User: The target is a PARP catalytic domain-containing protein from Gammaproteobacteria.

Target sequence: MKKNYHGSTPGAIDTIHSGNIDWTLGGGELGRGFYTTPDIWVASKASWNCDKEEDVTVVELVVANVDYVRLHQEVFDLHYAQLEREKIKKLQGNGPREYAYYFFDVIQSPIVGKERYNINLQHKWQSDRAQDLLNSNKVTRSIK

Starting binder: MLRRRFRSSEDFMEWAVENFESPEDFVDFIDKMYGLADDGHGRRILARLRRMWLEVRERLRRRR

Co-folded model of the target and the binder:
């Protein structure tokens, strides 16, 4: 029902495509998690997963609404996402990389790391339950 | 930050009901960990967590 995209190296995408997502290996501007976006254009830019170039591969994950609503989701507005990003950036040691809200399975947020993407959304999948859904036969995974 | 990994938010909430005597103690713990009370959105998350704690506690009491 809802299409979500992740752009990364071909090897990482093969792992994801085969149903072997591990959210604890991932990370992004809001901490530890597996990050997707509904905007394939944003995923294809690869600015968050690749150092540079044309090595970006994109996987599509199709998640039905009935499965998504069974997760504990949270939705950040832009202002709150910006505040959270600033707080996370200031954490000591591995804090920024390990930051997670264990009481949520998935967070939808504006992208806040680059201002030009503030109109675009991201999803941070940050629990075993969310991961198990994404890896299951209920979710169609397709290389784009 | 919690070191413990939970399979789901429901598992987390059951742990919370088992490990705190009141919704206030639970919410204070979360606020200490995440600093949510300083912002209106964060306070709404805390209020949601308070309600979830009470709902889970009632559910667990009915099972017993």
């Amino acid at each position: 029902m809802k299409k979500n995209y992740h752009g990364s190296t071909p090897g990482a995408i093969d792992t994801i495509h085969s149903g072997n997502i591990d959210w604890t290996l991932g990370g992004g501007e809001l901490g530890r998690g597996f990050y997707t976006t509904p905007d394939i254009w944003v995923a294809s830019k690869a600015s968050w997963n690749c150092d540079k170039e044309e090595d970006v591969t994109v996987v599509e994950l199709v998640v039905a609404n009935v499965d998504y609503v069974r997760l504990h989701q949270e939705v950040f507005d832009l202002h709150y996402a910006q505040l959270e990003r600033e707080k996370i950036k200031k954490l000591q040691g591995n804090g920024p990389r390990e930051y997670a809200y264990y009481f949520f399975d998935v967070i939808q947020s504006p992208i806040v790391g680059k201002e030009r993407y503030n109109i675009n959304l991201q999803h941070k999948w940050q629990s075993d339950r969310a991961q198990d859904l994404l890896n299951s036969n209920k979710v169609t995974r397709s290389i784009k | 930050m919690l070191r413990r990994r939970f399979r789901s938010s429901e598992d987390f909430m059951e742990w919370a009901v088992e490990n705190f005597e009141s919704p206030e103690d639970f919410v204070d713990f979360i606020d200490k960990m995440y600093g949510l009370a300083d912002d209106g959105h964060g306070r709404r998350i805390l209020a949601r967590l308070r309600r979830m704690w009470l709902e889970v506690r009632e559910r667990l009491r009915r099972r017993r």

Reply: All structures and outcomes here come from computed predictions, not from measurements.

User: The first trial changes binder Ser9 to Tyr, His41 to Val and Leu49 to Tyr. What happens?

Reply: It ranks worse than the start. Originally, Ser9 in helix 1 hydrogen-bonds to target His72, His41 in helix 3 hydrogen-bonds to target Glu74, and Ser9 and Leu49 both touch target Phe103. The variant cannot be placed reliably, and no single change can be blamed.

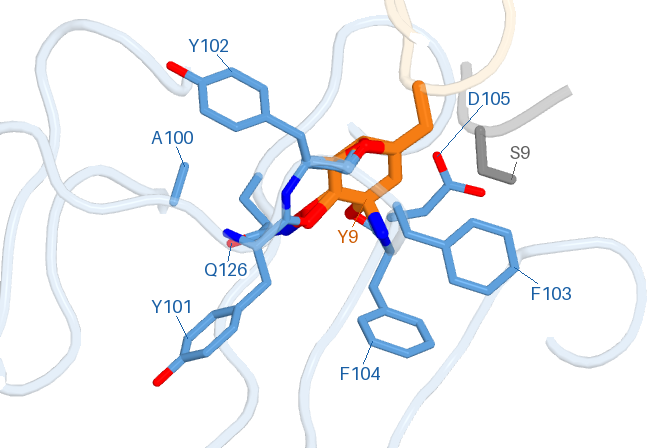
Ser9 to Tyr near target Phe103 and Asp105, with the old side chain gray, the new one orange and target residues blue. These views use one predicted model apiece and draw its polar contacts as dashes; the discussion ignores those that don't recur across predictions.

User: What about Ile30 to Arg in the binder's second helix?

Reply: That is predicted to be deleterious. Ile30 rests against target Phe103. Arginine's placement is uncertain, but its charge probably suits this hydrophobic contact poorly.

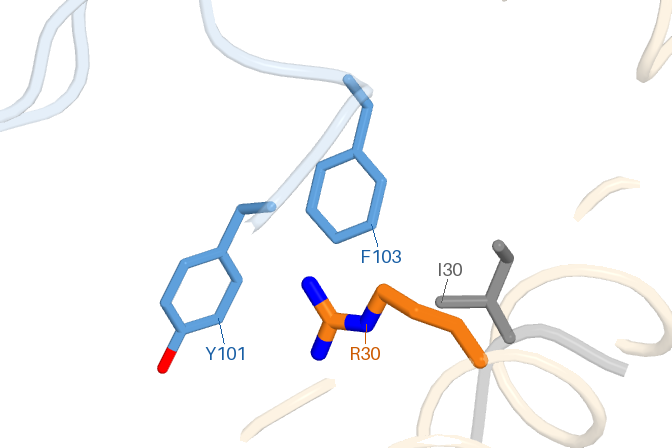
Ile30 to Arg, overlaid on the earlier pose, near target Tyr101 and Phe103.

User: And binder Phe6 to Lys, Asp39 to Ile and Arg48 to Gln?

Reply: The design ranks lower, with no dependable binding mode. Loop residue Phe6 originally touches target Tyr102, and Asp39 meets target Tyr80 and Leu83. Arg48 forms a salt bridge with target Glu74 that neutral glutamine cannot reproduce, which may contribute.

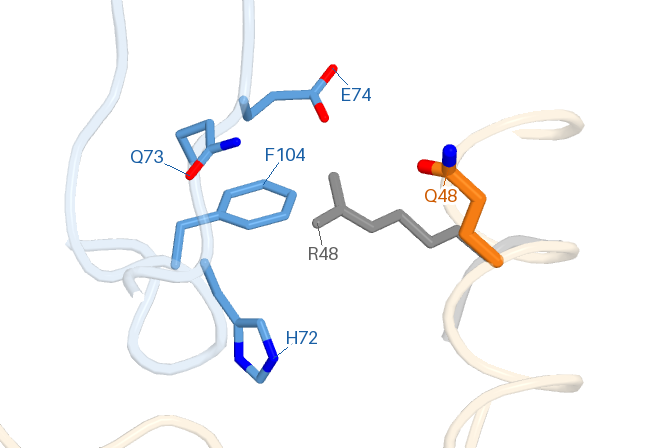
Arg48 to Gln, overlaid on the earlier pose, near target Glu74 and Phe104.

User: How do binder Arg7 to His, Asp39 to Tyr and Ile45 to Tyr fare?

Reply: The modelled interface deteriorates. In the start, Arg7 touches target Asp128, while Ile45 in helix 3 nestles among target Glu74, Tyr80 and Phe104. Two tyrosines might crowd Tyr80, though their positions are unresolved.

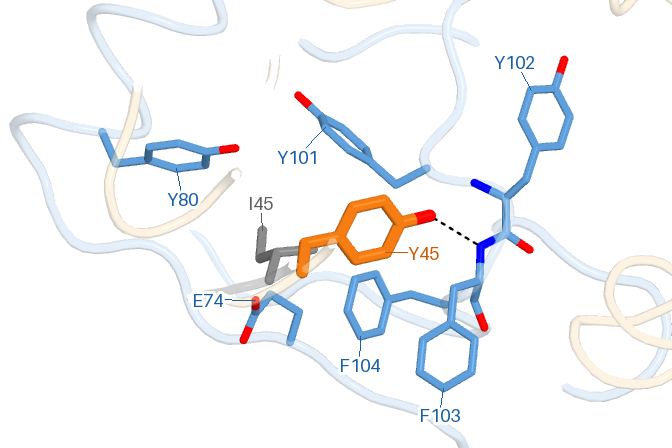
Ile45 to Tyr near target Glu74, Tyr80 and Phe104.

User: What of binder Glu10 to Arg, Tyr34 to Phe and His41 to Glu?

Reply: This variant is predicted to bind more weakly. Glu10 originally pairs with target Arg129, and Tyr34 in helix 2 hydrogen-bonds to the backbone of target Ala100. No trustworthy complex emerges, but losing that hydroxyl or bringing like charges near target Arg129 and Glu74 could each hurt.

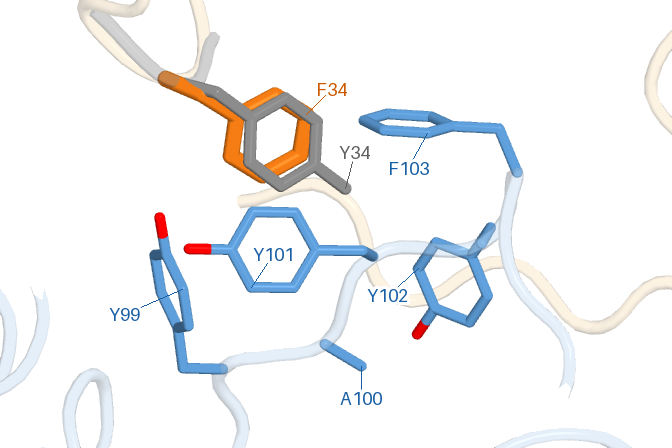
Tyr34 to Phe, overlaid on the earlier pose, near target Tyr99 and Ala100.

User: Suppose the binder takes Ser9 to Ile, Tyr34 to Met and Gly42 to His?

Reply: It ranks worse, and its new contacts are uncertain. Tyr34 lies against target Tyr99, Tyr101 and Phe103, aromatic packing that methionine may not match. Gly42 only grazes target Tyr80, so histidine adds bulk there, while isoleucine lacks Ser9's hydroxyl.

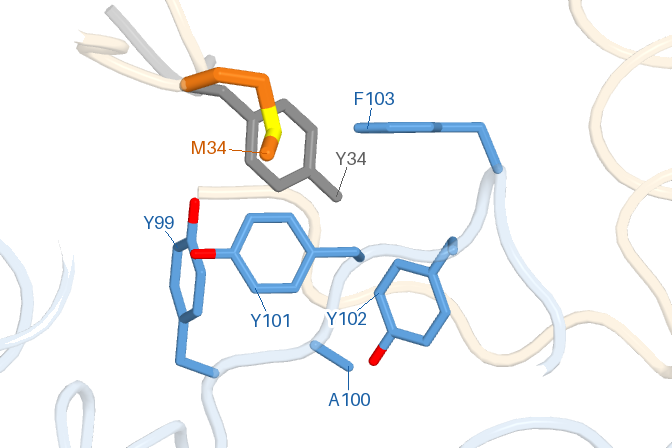
Tyr34 to Met near target Tyr99, Tyr101 and Phe103.

User: What does binder His41 to Pro do alone?

Reply: It is predicted to be deleterious. Besides bonding to target Glu74, His41 contacts target Phe76 and Tyr80. Proline cannot donate a hydrogen bond and may distort helix 3, although the model is too uncertain to show this.

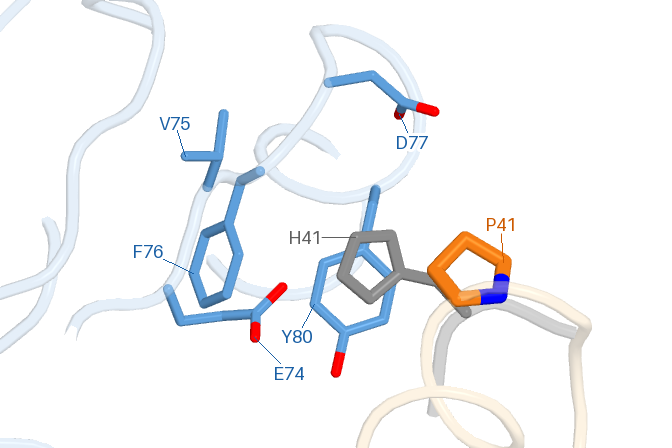
His41 to Pro near target Glu74, Phe76 and Tyr80.

User: And binder Arg4 to Ile, Ile45 to Glu and Arg48 to Tyr?

Reply: Together they rank lower, with no settled pose. Arg4 merely brushes target Tyr102, but Ile45 and Arg48 both meet target Glu74 and Phe104. Adding an acid while removing a base plausibly repels Glu74.

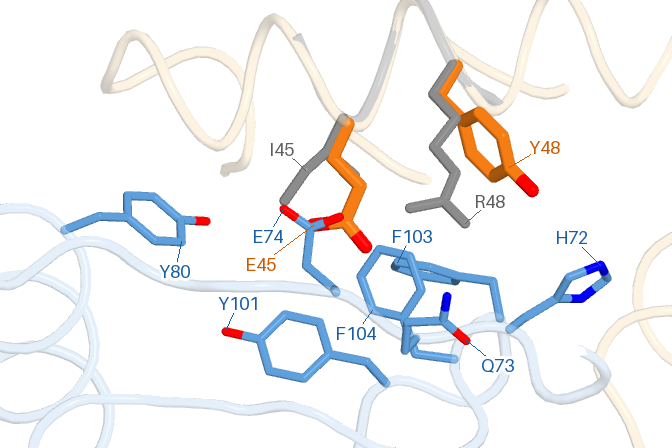
Ile45 to Glu and Arg48 to Tyr, overlaid on the earlier pose, near target Glu74 and Phe104.

User: How about binder Arg4 to Lys, Arg7 to Gln and Ser9 to Arg?

Reply: The modelled interface deteriorates. Arg7's contact with target Asp128 and Ser9's bond to target His72 are both at stake, but without a reliable new structure the contacts do not identify a cause.

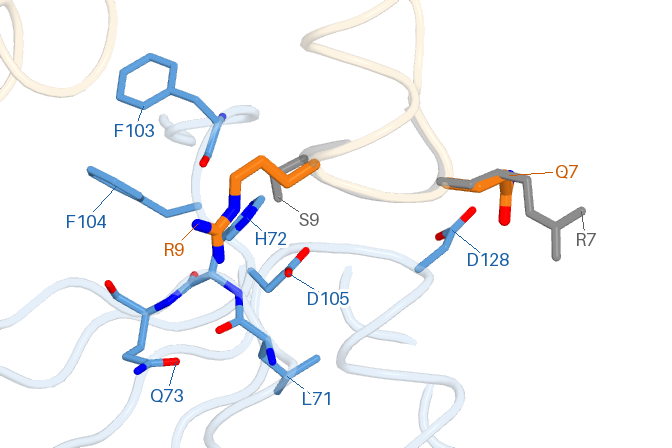
Ser9 to Arg and Arg7 to Gln, overlaid on the earlier pose, near target His72 and Asp128.

User: What happens with binder Ile45 to Glu by itself?

Reply: Weaker binding is predicted, so this change is unfavorable even without its earlier companions. The geometry is unclear, but a carboxylate probably replaces isoleucine poorly against target Tyr80 and Phe104, especially beside target Glu74.

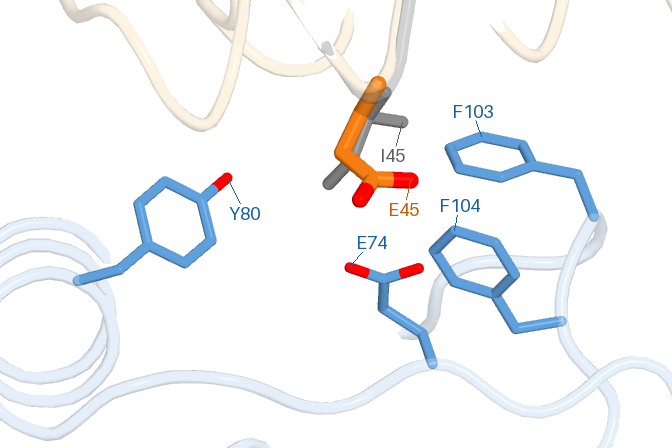
Ile45 to Glu, overlaid on the earlier pose, near target Glu74, Tyr80 and Phe104.

User: And combining binder Ser9 to Arg, Tyr34 to Phe and His41 to Glu?

Reply: The combination ranks worse and cannot be positioned with confidence. It alters the side chains that hydrogen-bond to target His72, Ala100 and Glu74. Each change has appeared only in groups, so their separate costs are unknown.

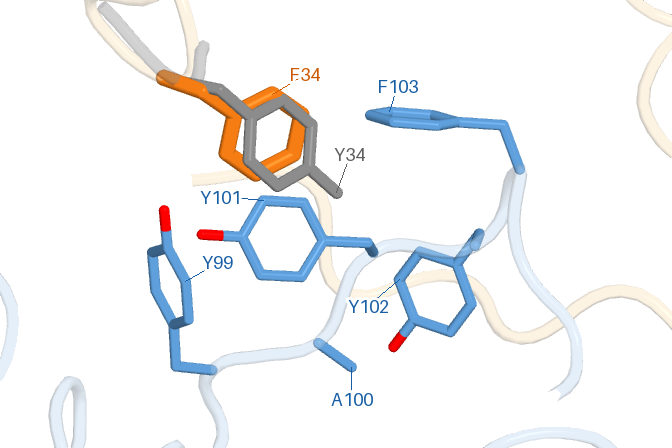
Tyr34 to Phe, overlaid on the earlier pose, near target Ala100 and Tyr101.

User: What about binder Ser9 to His?

Reply: It is predicted to be neutral. Histidine trades serine's hydrogen bond to target His72 for packing, still touches target Phe103 and bonds to its backbone. Its own backbone bonds to target Asp105, and binder Met1 gains contact with target Glu98. Gains and losses apparently balance, and the start remains the best design so far.

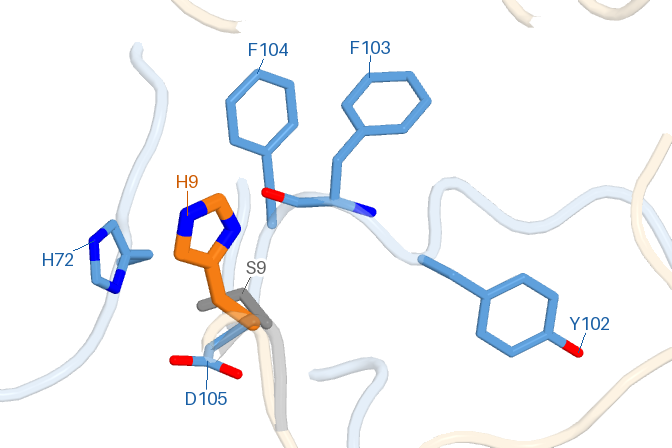
Ser9 to His near target His72, Phe103 and Asp105.

User: How do binder Phe12 to Trp, Tyr34 to Phe and Leu49 to Ser compare?

Reply: They rank lower. The original residues, one from each helix, all contact target Phe103. Enlarging one and trimming two may spoil the fit around that ring, though the new arrangement is undetermined.

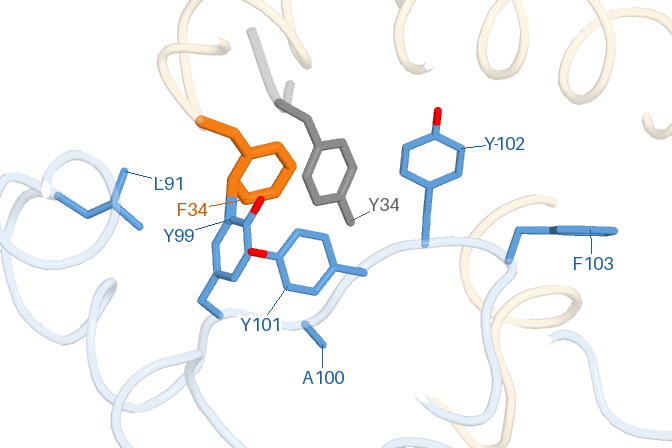
Tyr34 to Phe near target Tyr99, Tyr101 and Phe103.

User: And binder Leu2 to Pro, Ser9 to His and His41 to Glu?

Reply: This set is predicted to be deleterious and yields no convincing complex. Leu2 only skims target Tyr102, and His9 is neutral alone. Repulsion between Glu41 and target Glu74 is a reasonable suspect, but it is not isolated.

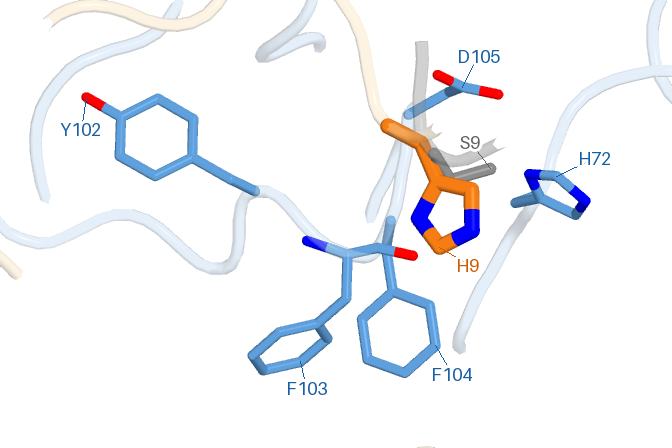
Ser9 to His near target His72, Tyr102 and Phe103.

User: What does binder Leu49 to Phe do?

Reply: It ranks worse. Leu49 sits against target Phe103, and a larger, rigid ring may not fit the same space. That is an inference, since the variant's contacts are unreliable.

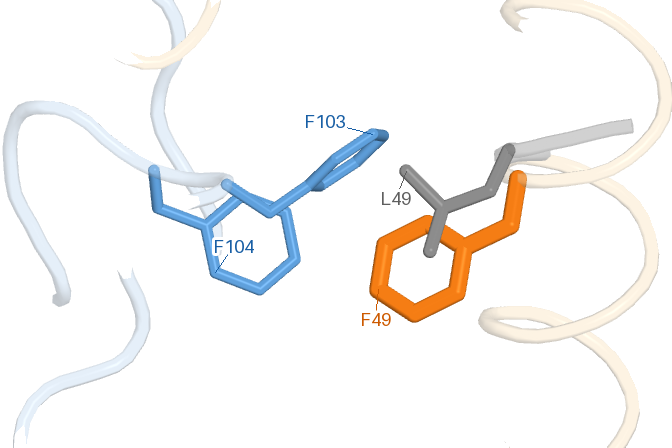
Leu49 to Phe near target Phe103 and Phe104.

User: What about binder Leu2 to Pro, His41 to Gln and Met52 to Arg?

Reply: This ranks far better and becomes the best design so far, carrying all three changes forward. Gln41 keeps histidine's contacts with target Glu74, Phe76 and Tyr80 and adds hydrogen bonds to the backbone of target Val75 and Asp77, probably because its amide can both donate and accept.

In helix 3, Met52 simply touches target His72, whereas Arg52 also hydrogen-bonds to it and to the backbone of target Phe103. Pro2 settles against target Tyr102 and bonds to it through its own backbone.

Elsewhere, binder Ser9 gains a backbone bond to target Asp105, while binder Glu10 loses its salt bridge and Arg48 its bond to target Gln73. The added hydrogen bonds plausibly explain the gain, but no one change can take the credit.

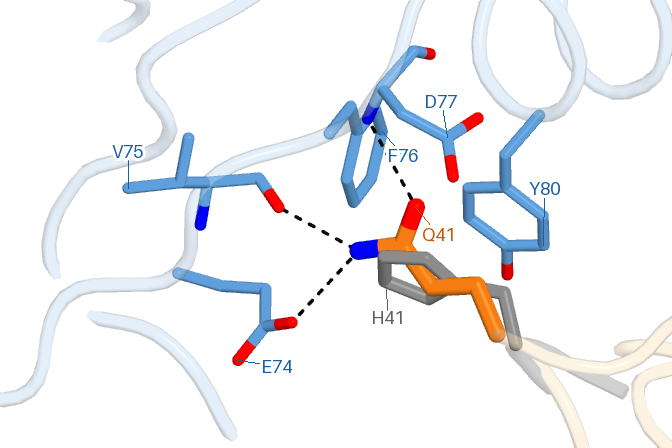
His41 to Gln near target Glu74, Val75 and Asp77.

User: And binder Arg7 to Tyr?

Reply: The modelled interface improves, making this the best design so far. Both residues form backbone-to-backbone hydrogen bonds with target Asp128 and Arg129. Tyrosine gives up arginine's salt bridge with Asp128 but extends the packing from that residue to target Arg129 and Asp132, and hydrogen-bonds to Asp132. The broader contact seems to outweigh the lost charge pair.

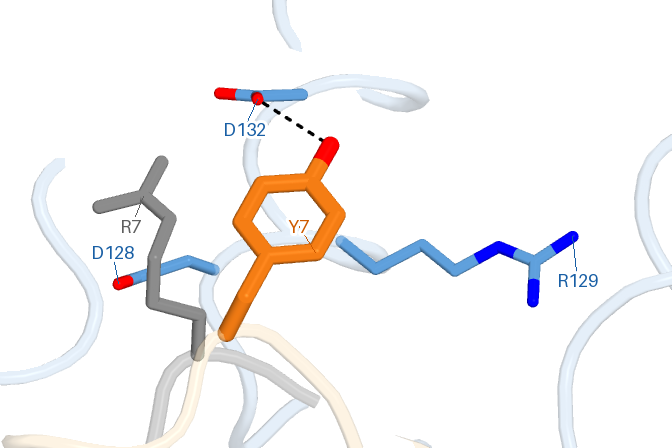
Arg7 to Tyr near target Asp128, Arg129 and Asp132.

User: How do binder Arg3 to Met, Phe6 to Gly and Asp39 to Gly fare?

Reply: They rank far worse and are not kept. Asp39 hydrogen-bonds to target His79 and touches target Tyr80 and Leu83, whereas Gly39 holds no lasting contact. Neither residue at position 3 engages the target steadily. Gly6 replaces Phe6's faint contacts with a backbone bond to target Asp128, but binder Met1 loses its packing against target Tyr102, as does Tyr7 against target Asp128 and Arg129. The two glycines may also loosen the loops.

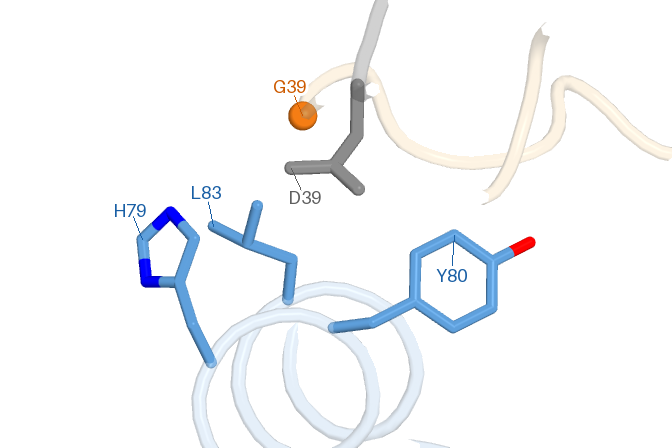
Asp39 to Gly near target His79, Tyr80 and Leu83.

User: Which design is best overall?

Reply: The one with Leu2 to Pro, Arg7 to Tyr, His41 to Gln and Met52 to Arg. It ranks far better than the start, and its interface is confidently predicted.

Final binder: MPRRRFYSSEDFMEWAVENFESPEDFVDFIDKMYGLADDGQGRRILARLRRRWLEVRERLRRRR

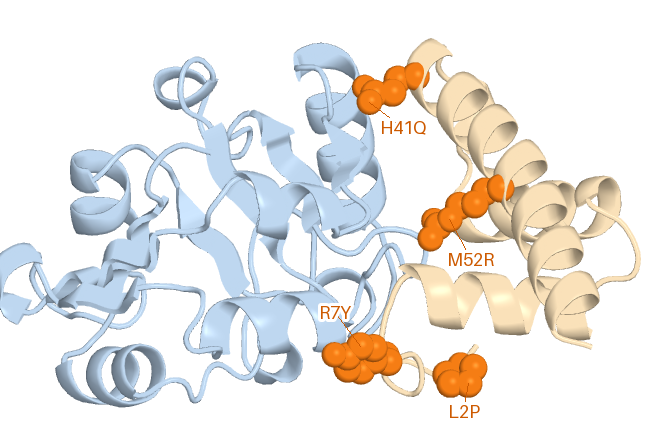
The final complex, with the target pale blue, the binder pale orange and side chains that differ from the start as orange spheres.

User: What does this target want from a binder?

Reply: The predictions favor a hydrophobic center, with binder Phe12, Ile30, Tyr34 and Leu49 around target Phe103, and Ile45 against target Tyr80 and Phe104. Around it they favor hydrogen-bonding side chains: Gln41 for target Glu74 and the nearby backbone, Arg52 for target His72, Tyr7 for target Asp132, Ser9 for target Asp105 and Asp39 for target His79. Binder Arg48 supplies a positive partner for Glu74.

They disfavor arginine at binder position 30, glutamate at 45, proline at 41 and phenylalanine at 49. On the weaker evidence of combined changes, they also argue against an acid at 41, replacing Tyr34, and glycines at loop positions 6 and 39.